A nanobody against a bacterial acetyltransferase

The surface covered by this nanobody took in a helix bearing aromatic and polar side chains, several strands, and neighbouring loops, with acidic residues scattered among hydrophobic ones. It belonged to an acetyltransferase (ribosomal protein N-acetylase) from the Terrabacteria group. All structures and outcomes were computed, and nothing was measured in a laboratory.

Target sequence: MSCVLETIRLQLRSCQIEDVQIVHMLWINDCIRYFLFDNRVISLDEAQSFVEDSLANFEQHGYGIWLVFERGNDSLVGFAGFLPSQQGTPSLIYGIHPDRWGCGYATEAASAVLNYALENLALSKVRADVDEPNVASVRVLEKLRMRRIGDAIVNGHPLIYFERSRSEESINS

Starting nanobody: QLQLVESGGGLVQAGGSMRLSCAASRNVDIYYDGWHRQAPGKQRELVAKIVGDITNYADSVKGRFTISRDNTKNTVYLQMNSLKVEDTAVYYCAALVLYGLRLYWGQGTQVTVSS

Numbering is sequential along each chain and follows no antibody scheme. Of the nanobody's binding loops, CDR1 initially lay mainly along target residues Pro84 to Gln87, CDR2 faced the target helix around Asp53, and CDR3 reached from target Phe37 and Phe50 across to Asp129 and His157. Each round made one or more replacements in the incumbent, the best design up to that point.

1. In terms of predicted binding, R102Y was neither a gain nor a loss, and the starting design remained the incumbent. In CDR3, Arg102 had formed salt bridges with target Asp38 and Asp131 and a hydrogen bond to His157. Tyrosine gave these up but still lay against target Asp38 and His157, and also reached Val154 and Asn155. The broader packing may have offset the lost charge pairing.

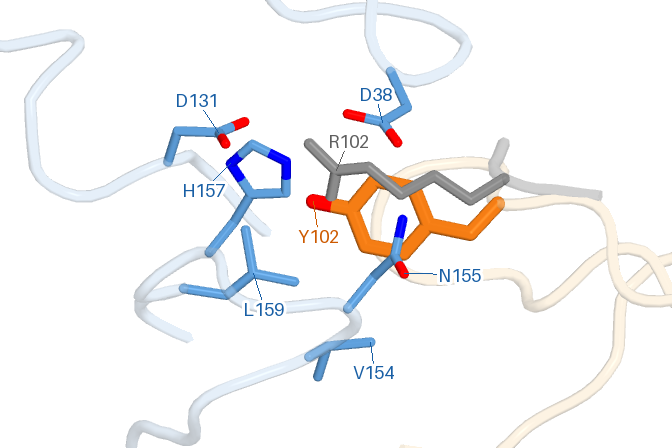
R102Y is shown with the old side chain gray, the new one orange, and target residues including Asp38, Asp131 and His157 blue. Dashes in these pictures mark polar contacts in a single prediction; the discussion ignores those that don't recur across predictions.

2. The model suggested that Y99V enhanced recognition of the target, and this variant became the incumbent. In CDR3, Tyr99 had rested on target Asp129 and Leu159; valine kept those contacts and added Val130, so a compact side chain probably fitted these strands better. Among other shifts, binder Asp29 exchanged a hydrogen bond to target Ser85 for a salt bridge with Arg127.

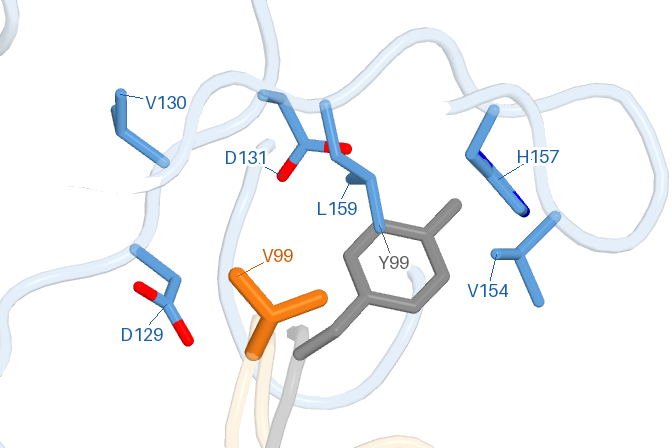
Y99V is shown beside target Asp129, Val130 and Leu159.

3. Under I54L, the interface was predicted to become neither stronger nor weaker, and isoleucine stayed. This CDR2 residue had touched target Gln60, and leucine touched Ala56 as well, while the backbone of binder Gly52 lost a hydrogen bond to target Gln86. The helix surface seemed to accept either isomer.

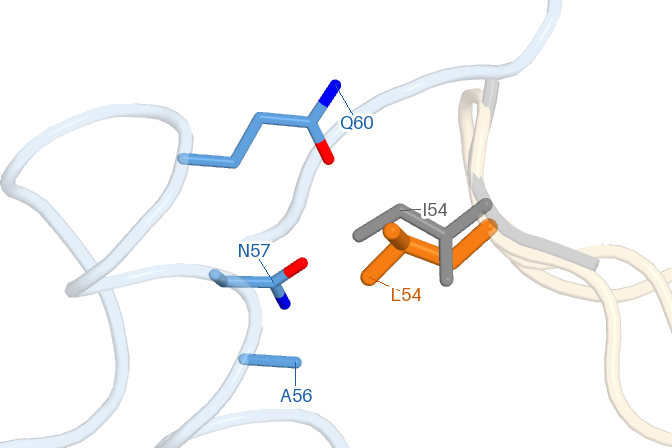
I54L is shown with target Ala56, Asn57 and Gln60.

4. R102H registered a fall in predicted affinity and was set aside. Histidine still lay against target Asp38 and His157 and hydrogen-bonded to Asp38, but arginine's salt bridges to Asp38 and Asp131 were gone. Shorter and mostly uncharged, it apparently supplied neither the charge of arginine nor the wider packing of tyrosine.

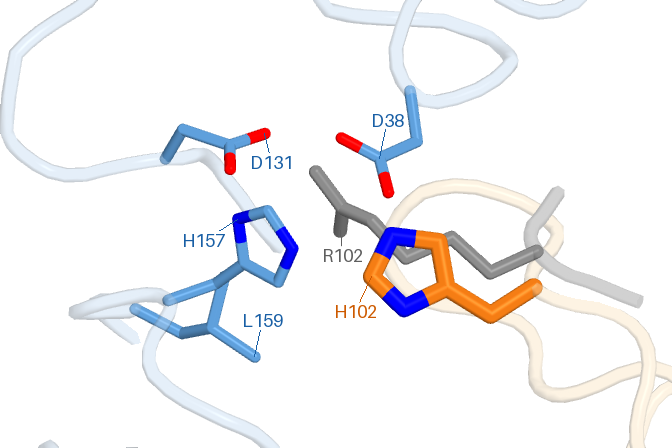
R102H is shown near target Asp38, Asp131 and His157.

5. The L96I variant's affinity was estimated to be higher than the incumbent's, and the replacement was carried forward. In CDR3, Leu96 had packed against target Phe50, which isoleucine only grazed, so the local contact did not explain the gain. The effect may have been indirect, since binder Val51 now met target Asp53 and binder Leu101 reached target Ile93, although hydrogen bonds to the target helix were lost.

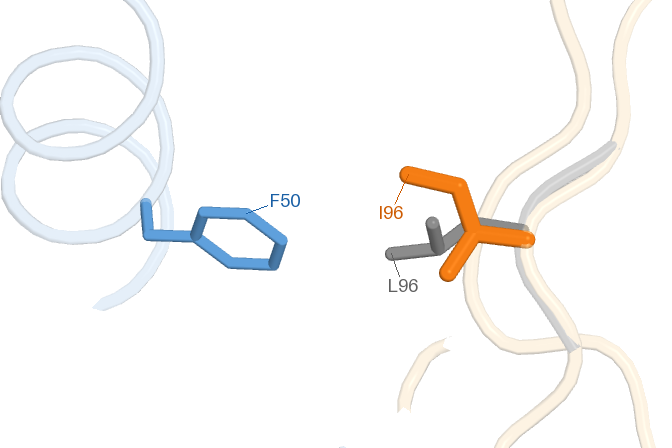
L96I is shown beside target Phe50.

6. In the modelled complex, the variant with V51L and R102F bound far less favorably than the incumbent and was dropped. In CDR2, Leu51 touched target Asp53 as valine had. Binder Phe102 spread over target Phe37, Asp38, Val154, Asn155 and His157 without arginine's salt bridges. A ring lacking even tyrosine's hydroxyl may have suited the acidic site poorly, but neither replacement was tested alone.

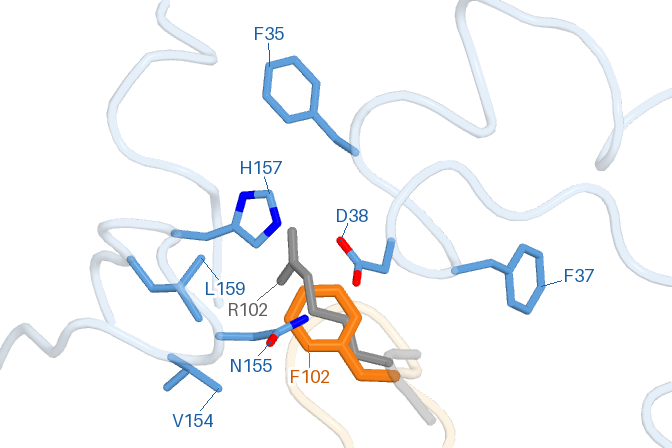
R102F is shown among target Phe37, Asp38, Val154, Asn155 and His157.

7. For predicted binding, I30E with L101V was a large step backward, and neither was kept. In CDR1, Glu30 preserved the main-chain hydrogen bond with target Gln86 but lost isoleucine's packing there and its backbone bond to Gln87. In CDR3, Val101 retained target Leu36, Phe37 and Phe50 but fell short of Leu83 and Ile93. An underfilled hydrophobic pocket, the new charge, or both could have been responsible.

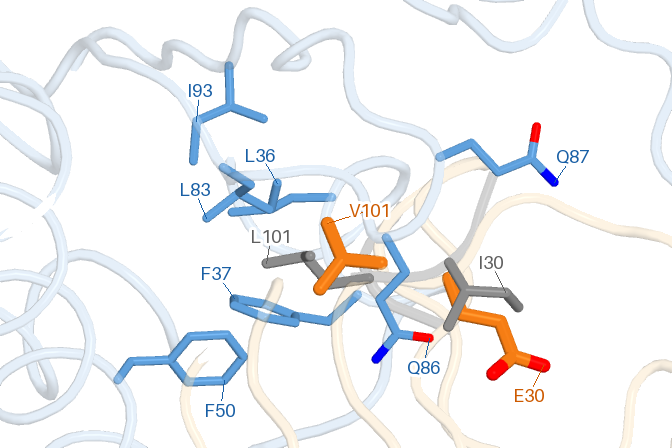
L101V and I30E are shown with target Leu36, Phe37, Phe50, Leu83 and Gln86.

8. The model indicated that D29S with Y32S improved recognition, and both CDR1 replacements entered the incumbent. Binder Asp29 had paired with target Arg127 but also sat near the like charge of Asp129; serine merely brushed Gln86 and Asp129. Binder Tyr32 had skimmed target Gln86, and Ser32 made no lasting contact. Relief of repulsion was a plausible cause, as was new contact between binder Tyr31 and target Asp53, but the credit could not be divided between the replacements.

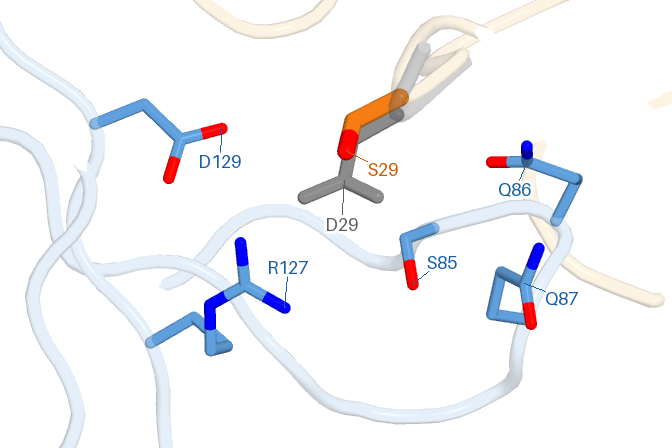
D29S is shown near target Gln86, Arg127 and Asp129.

9. Under Y31K and L98S together, the computed interface weakened, and the incumbent stood. In CDR1, Tyr31 had covered target Phe50, Asp53, Leu83 and Pro84; lysine kept Leu83 and turned to bond with Ser91 and Asp129. In CDR3, Ser98 lost leucine's packing against target Leu83, Ser85 and Ser91. The new polar bonds apparently did not repay the combined loss of packing.

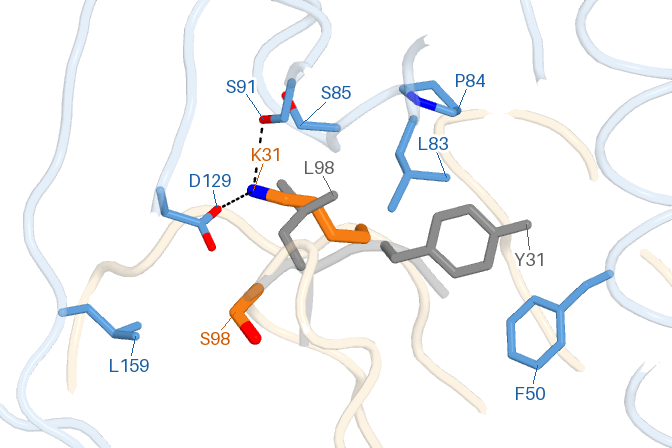
Y31K and L98S are shown with target Phe50, Leu83, Ser91 and Asp129.

10. L98I registered as level in predicted affinity and was not adopted. Isoleucine held leucine's contacts with target Leu83, Ser85 and Ser91 and added Asp129, while hydrogen bonds elsewhere came and went. Similar aliphatic bulk seemed to serve equally well.

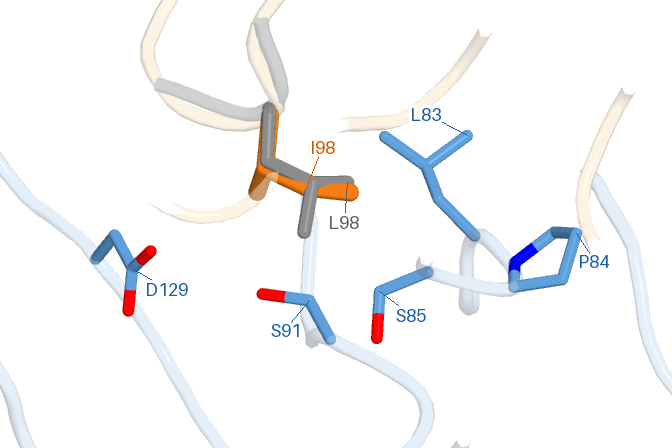
L98I is shown beside target Leu83, Ser85, Ser91 and Asp129.

11. The S29N variant's affinity was estimated to be close to the incumbent's, so serine remained. Asparagine made a hydrogen bond to target Asp129, which serine had scarcely reached, but this brought no net benefit. Either neutral polar side chain appeared acceptable beside that carboxylate.

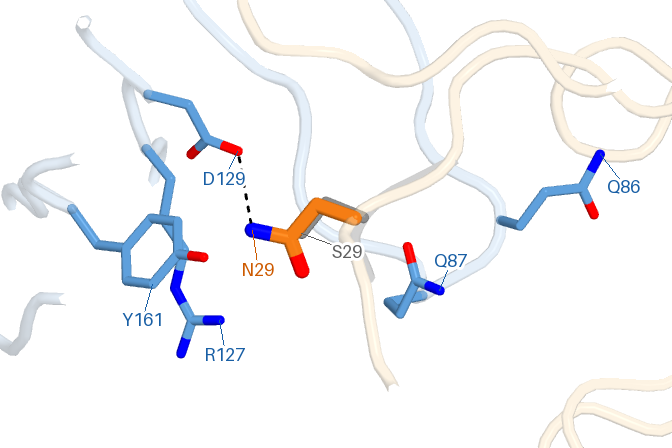
S29N is shown near target Gln86, Arg127 and Asp129.

12. In the modelled complex, the G100R variant bound about as favorably as the incumbent and was not retained. In CDR3, Gly100 had shared a main-chain hydrogen bond with target Phe37. Arginine instead met target Phe35 and His157 and formed salt bridges with Asp38 and Asp131. Binder Arg102 meanwhile lost its hold on target Asp131 and His157, suggesting that the arginines competed for one site.

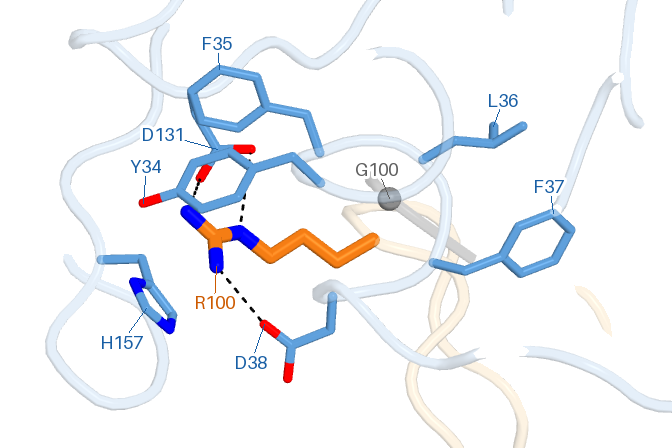
G100R is shown among target Phe35, Phe37, Asp38, Asp131 and His157.

13. In terms of predicted binding, Y31L was neither an advance nor a setback, and tyrosine stayed. Leucine kept the contacts with target Leu83 and Pro84 while giving up Phe50 and Asp53, including the hydrogen bond. This implied that nonpolar cover of the former pair mattered more than the ring or its hydroxyl.

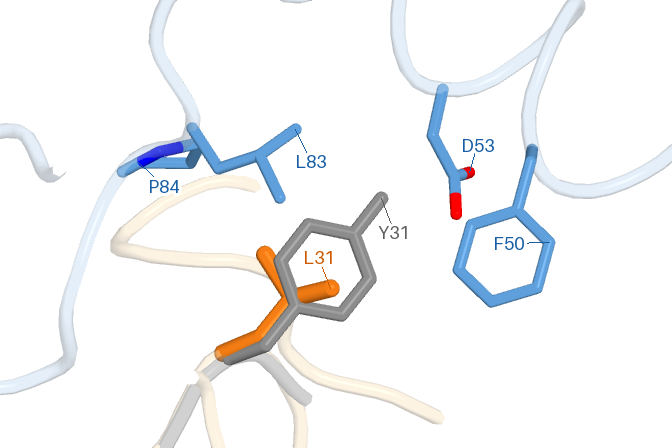
Y31L is shown with target Phe50, Asp53, Leu83 and Pro84.

14. The model suggested that I30L left recognition essentially unchanged, and the incumbent held. Like isoleucine, leucine lay against target Gln86 and shared a main-chain hydrogen bond with it. Such a bond requires no particular side chain, which may explain why a similar residue was tolerated.

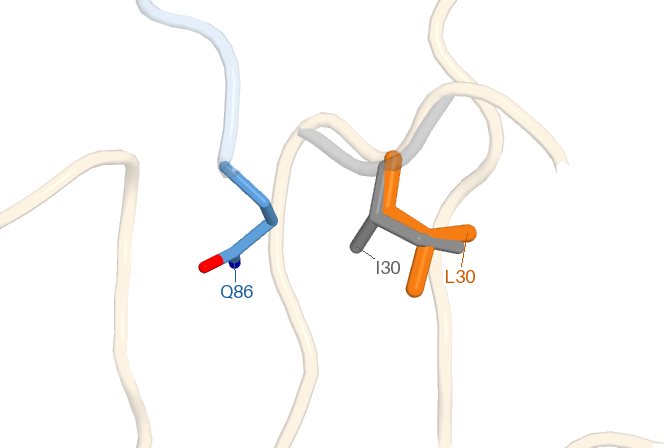
I30L is shown beside target Gln86.

15. Under L101D, the interface was predicted to become far weaker, and the replacement was rejected. Binder Leu101 had nestled among target Leu36, Phe37, Phe50 and Leu83. The aspartate variant could not be placed reliably, so its contacts were unknown. The cost of burying a carboxylate among nonpolar side chains was the likely cause.

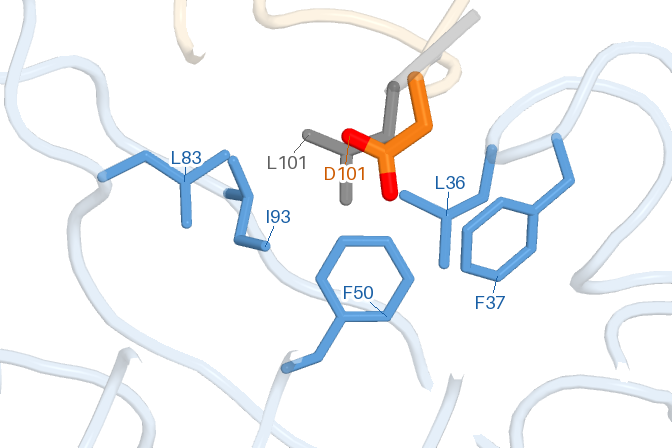
L101D is shown with target Leu36, Phe37, Phe50 and Leu83.

16. Y104T registered a drop in predicted affinity and was discarded. At the end of CDR3, Tyr104 had leaned on target Asn155, with which threonine made only glancing contact. The shorter side chain probably could not span the distance to this loop.

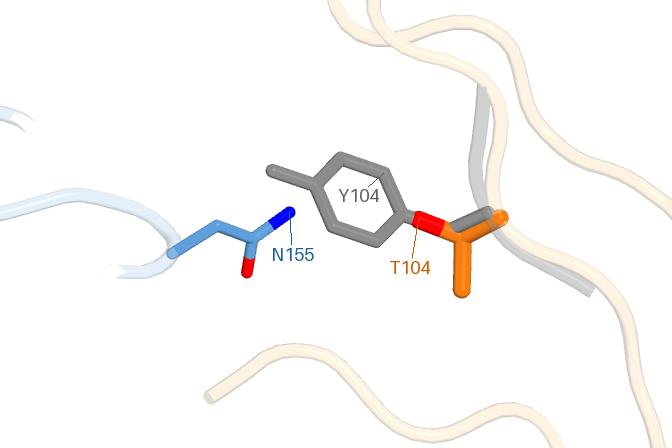
Y104T is shown beside target Asn155.

17. The V99L variant's affinity was estimated to be lower than the incumbent's, and valine was kept. Leucine met the same target residues, Asp129, Val130 and Leu159, but CDR1 and CDR2 lost contacts with target Gln86, Asp53 and His61. Since tyrosine had also fared worse than valine, extra bulk here may have disturbed the seating of the binder.

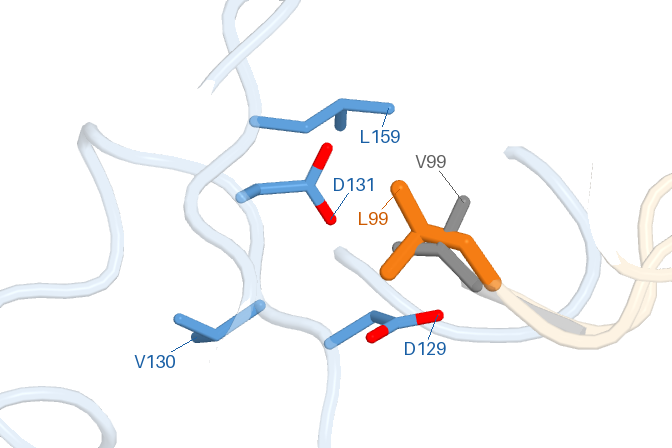
V99L is shown near target Asp129, Val130 and Leu159.

18. In the modelled complex, the V51I variant bound about as well as the incumbent, which stayed in place. Isoleucine rested on target Asp53 as valine had, while the hydrogen bond from binder Tyr31 moved from target Asp53 to Asn57. The added carbon seemed to be accommodated without benefit.

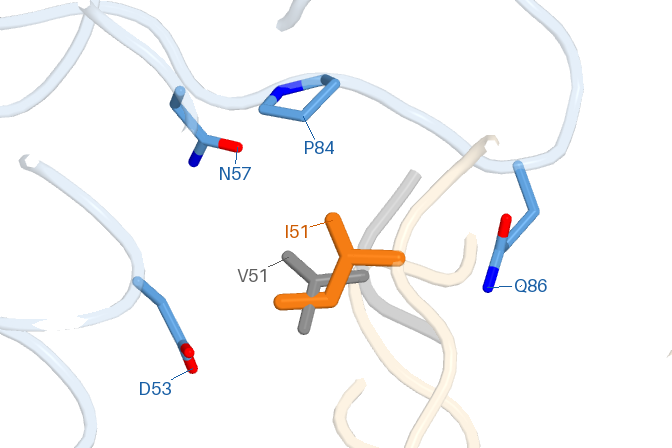
V51I is shown with target Asp53, Asn57, Pro84 and Gln86.

The best design overall carried D29S, Y32S, L96I and Y99V. It was predicted to bind far better than the starting nanobody, and its interface was modelled with confidence.

Final nanobody: QLQLVESGGGLVQAGGSMRLSCAASRNVSIYSDGWHRQAPGKQRELVAKIVGDITNYADSVKGRFTISRDNTKNTVYLQMNSLKVEDTAVYYCAAIVLVGLRLYWGQGTQVTVSS

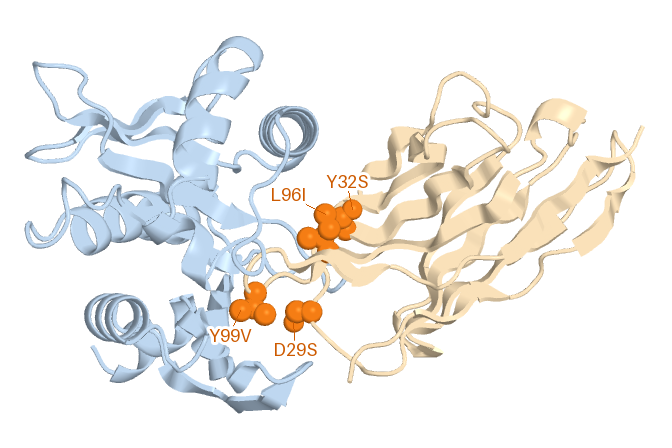
The whole final complex is shown with the target pale blue, the binder pale orange, and side chains that differ from the start as orange spheres.

The predictions favored a binder that laid aliphatic CDR3 side chains on this target: leucine at 101 in the pocket of target Leu36, Phe37, Phe50 and Leu83, compact valine at 99, isoleucine at 96, and leucine or isoleucine at 98. Around these, they favored tyrosine at 104 against target Asn155 and arginine at 102 against target Asp38 and Asp131, although tyrosine served about as well there.

In CDR1, the predictions favored a neutral polar residue at 29, accompanied by serine at 32, with isoleucine or leucine at 30 along target Gln86 and tyrosine or leucine at 31 over target Leu83 and Pro84. CDR2 accepted valine or isoleucine at 51 and isoleucine or leucine at 54; its Lys49, paired with target Asp53, was never varied.

The predictions argued most clearly against an acid at binder position 101, and also against larger residues at 99, histidine at 102 and threonine at 104. V51L with R102F, I30E with L101V, and Y31K with L98S were disfavored as pairs. On this surface, well-fitted nonpolar packing appeared to be a better guide to predicted binding than an added hydrogen bond or salt bridge.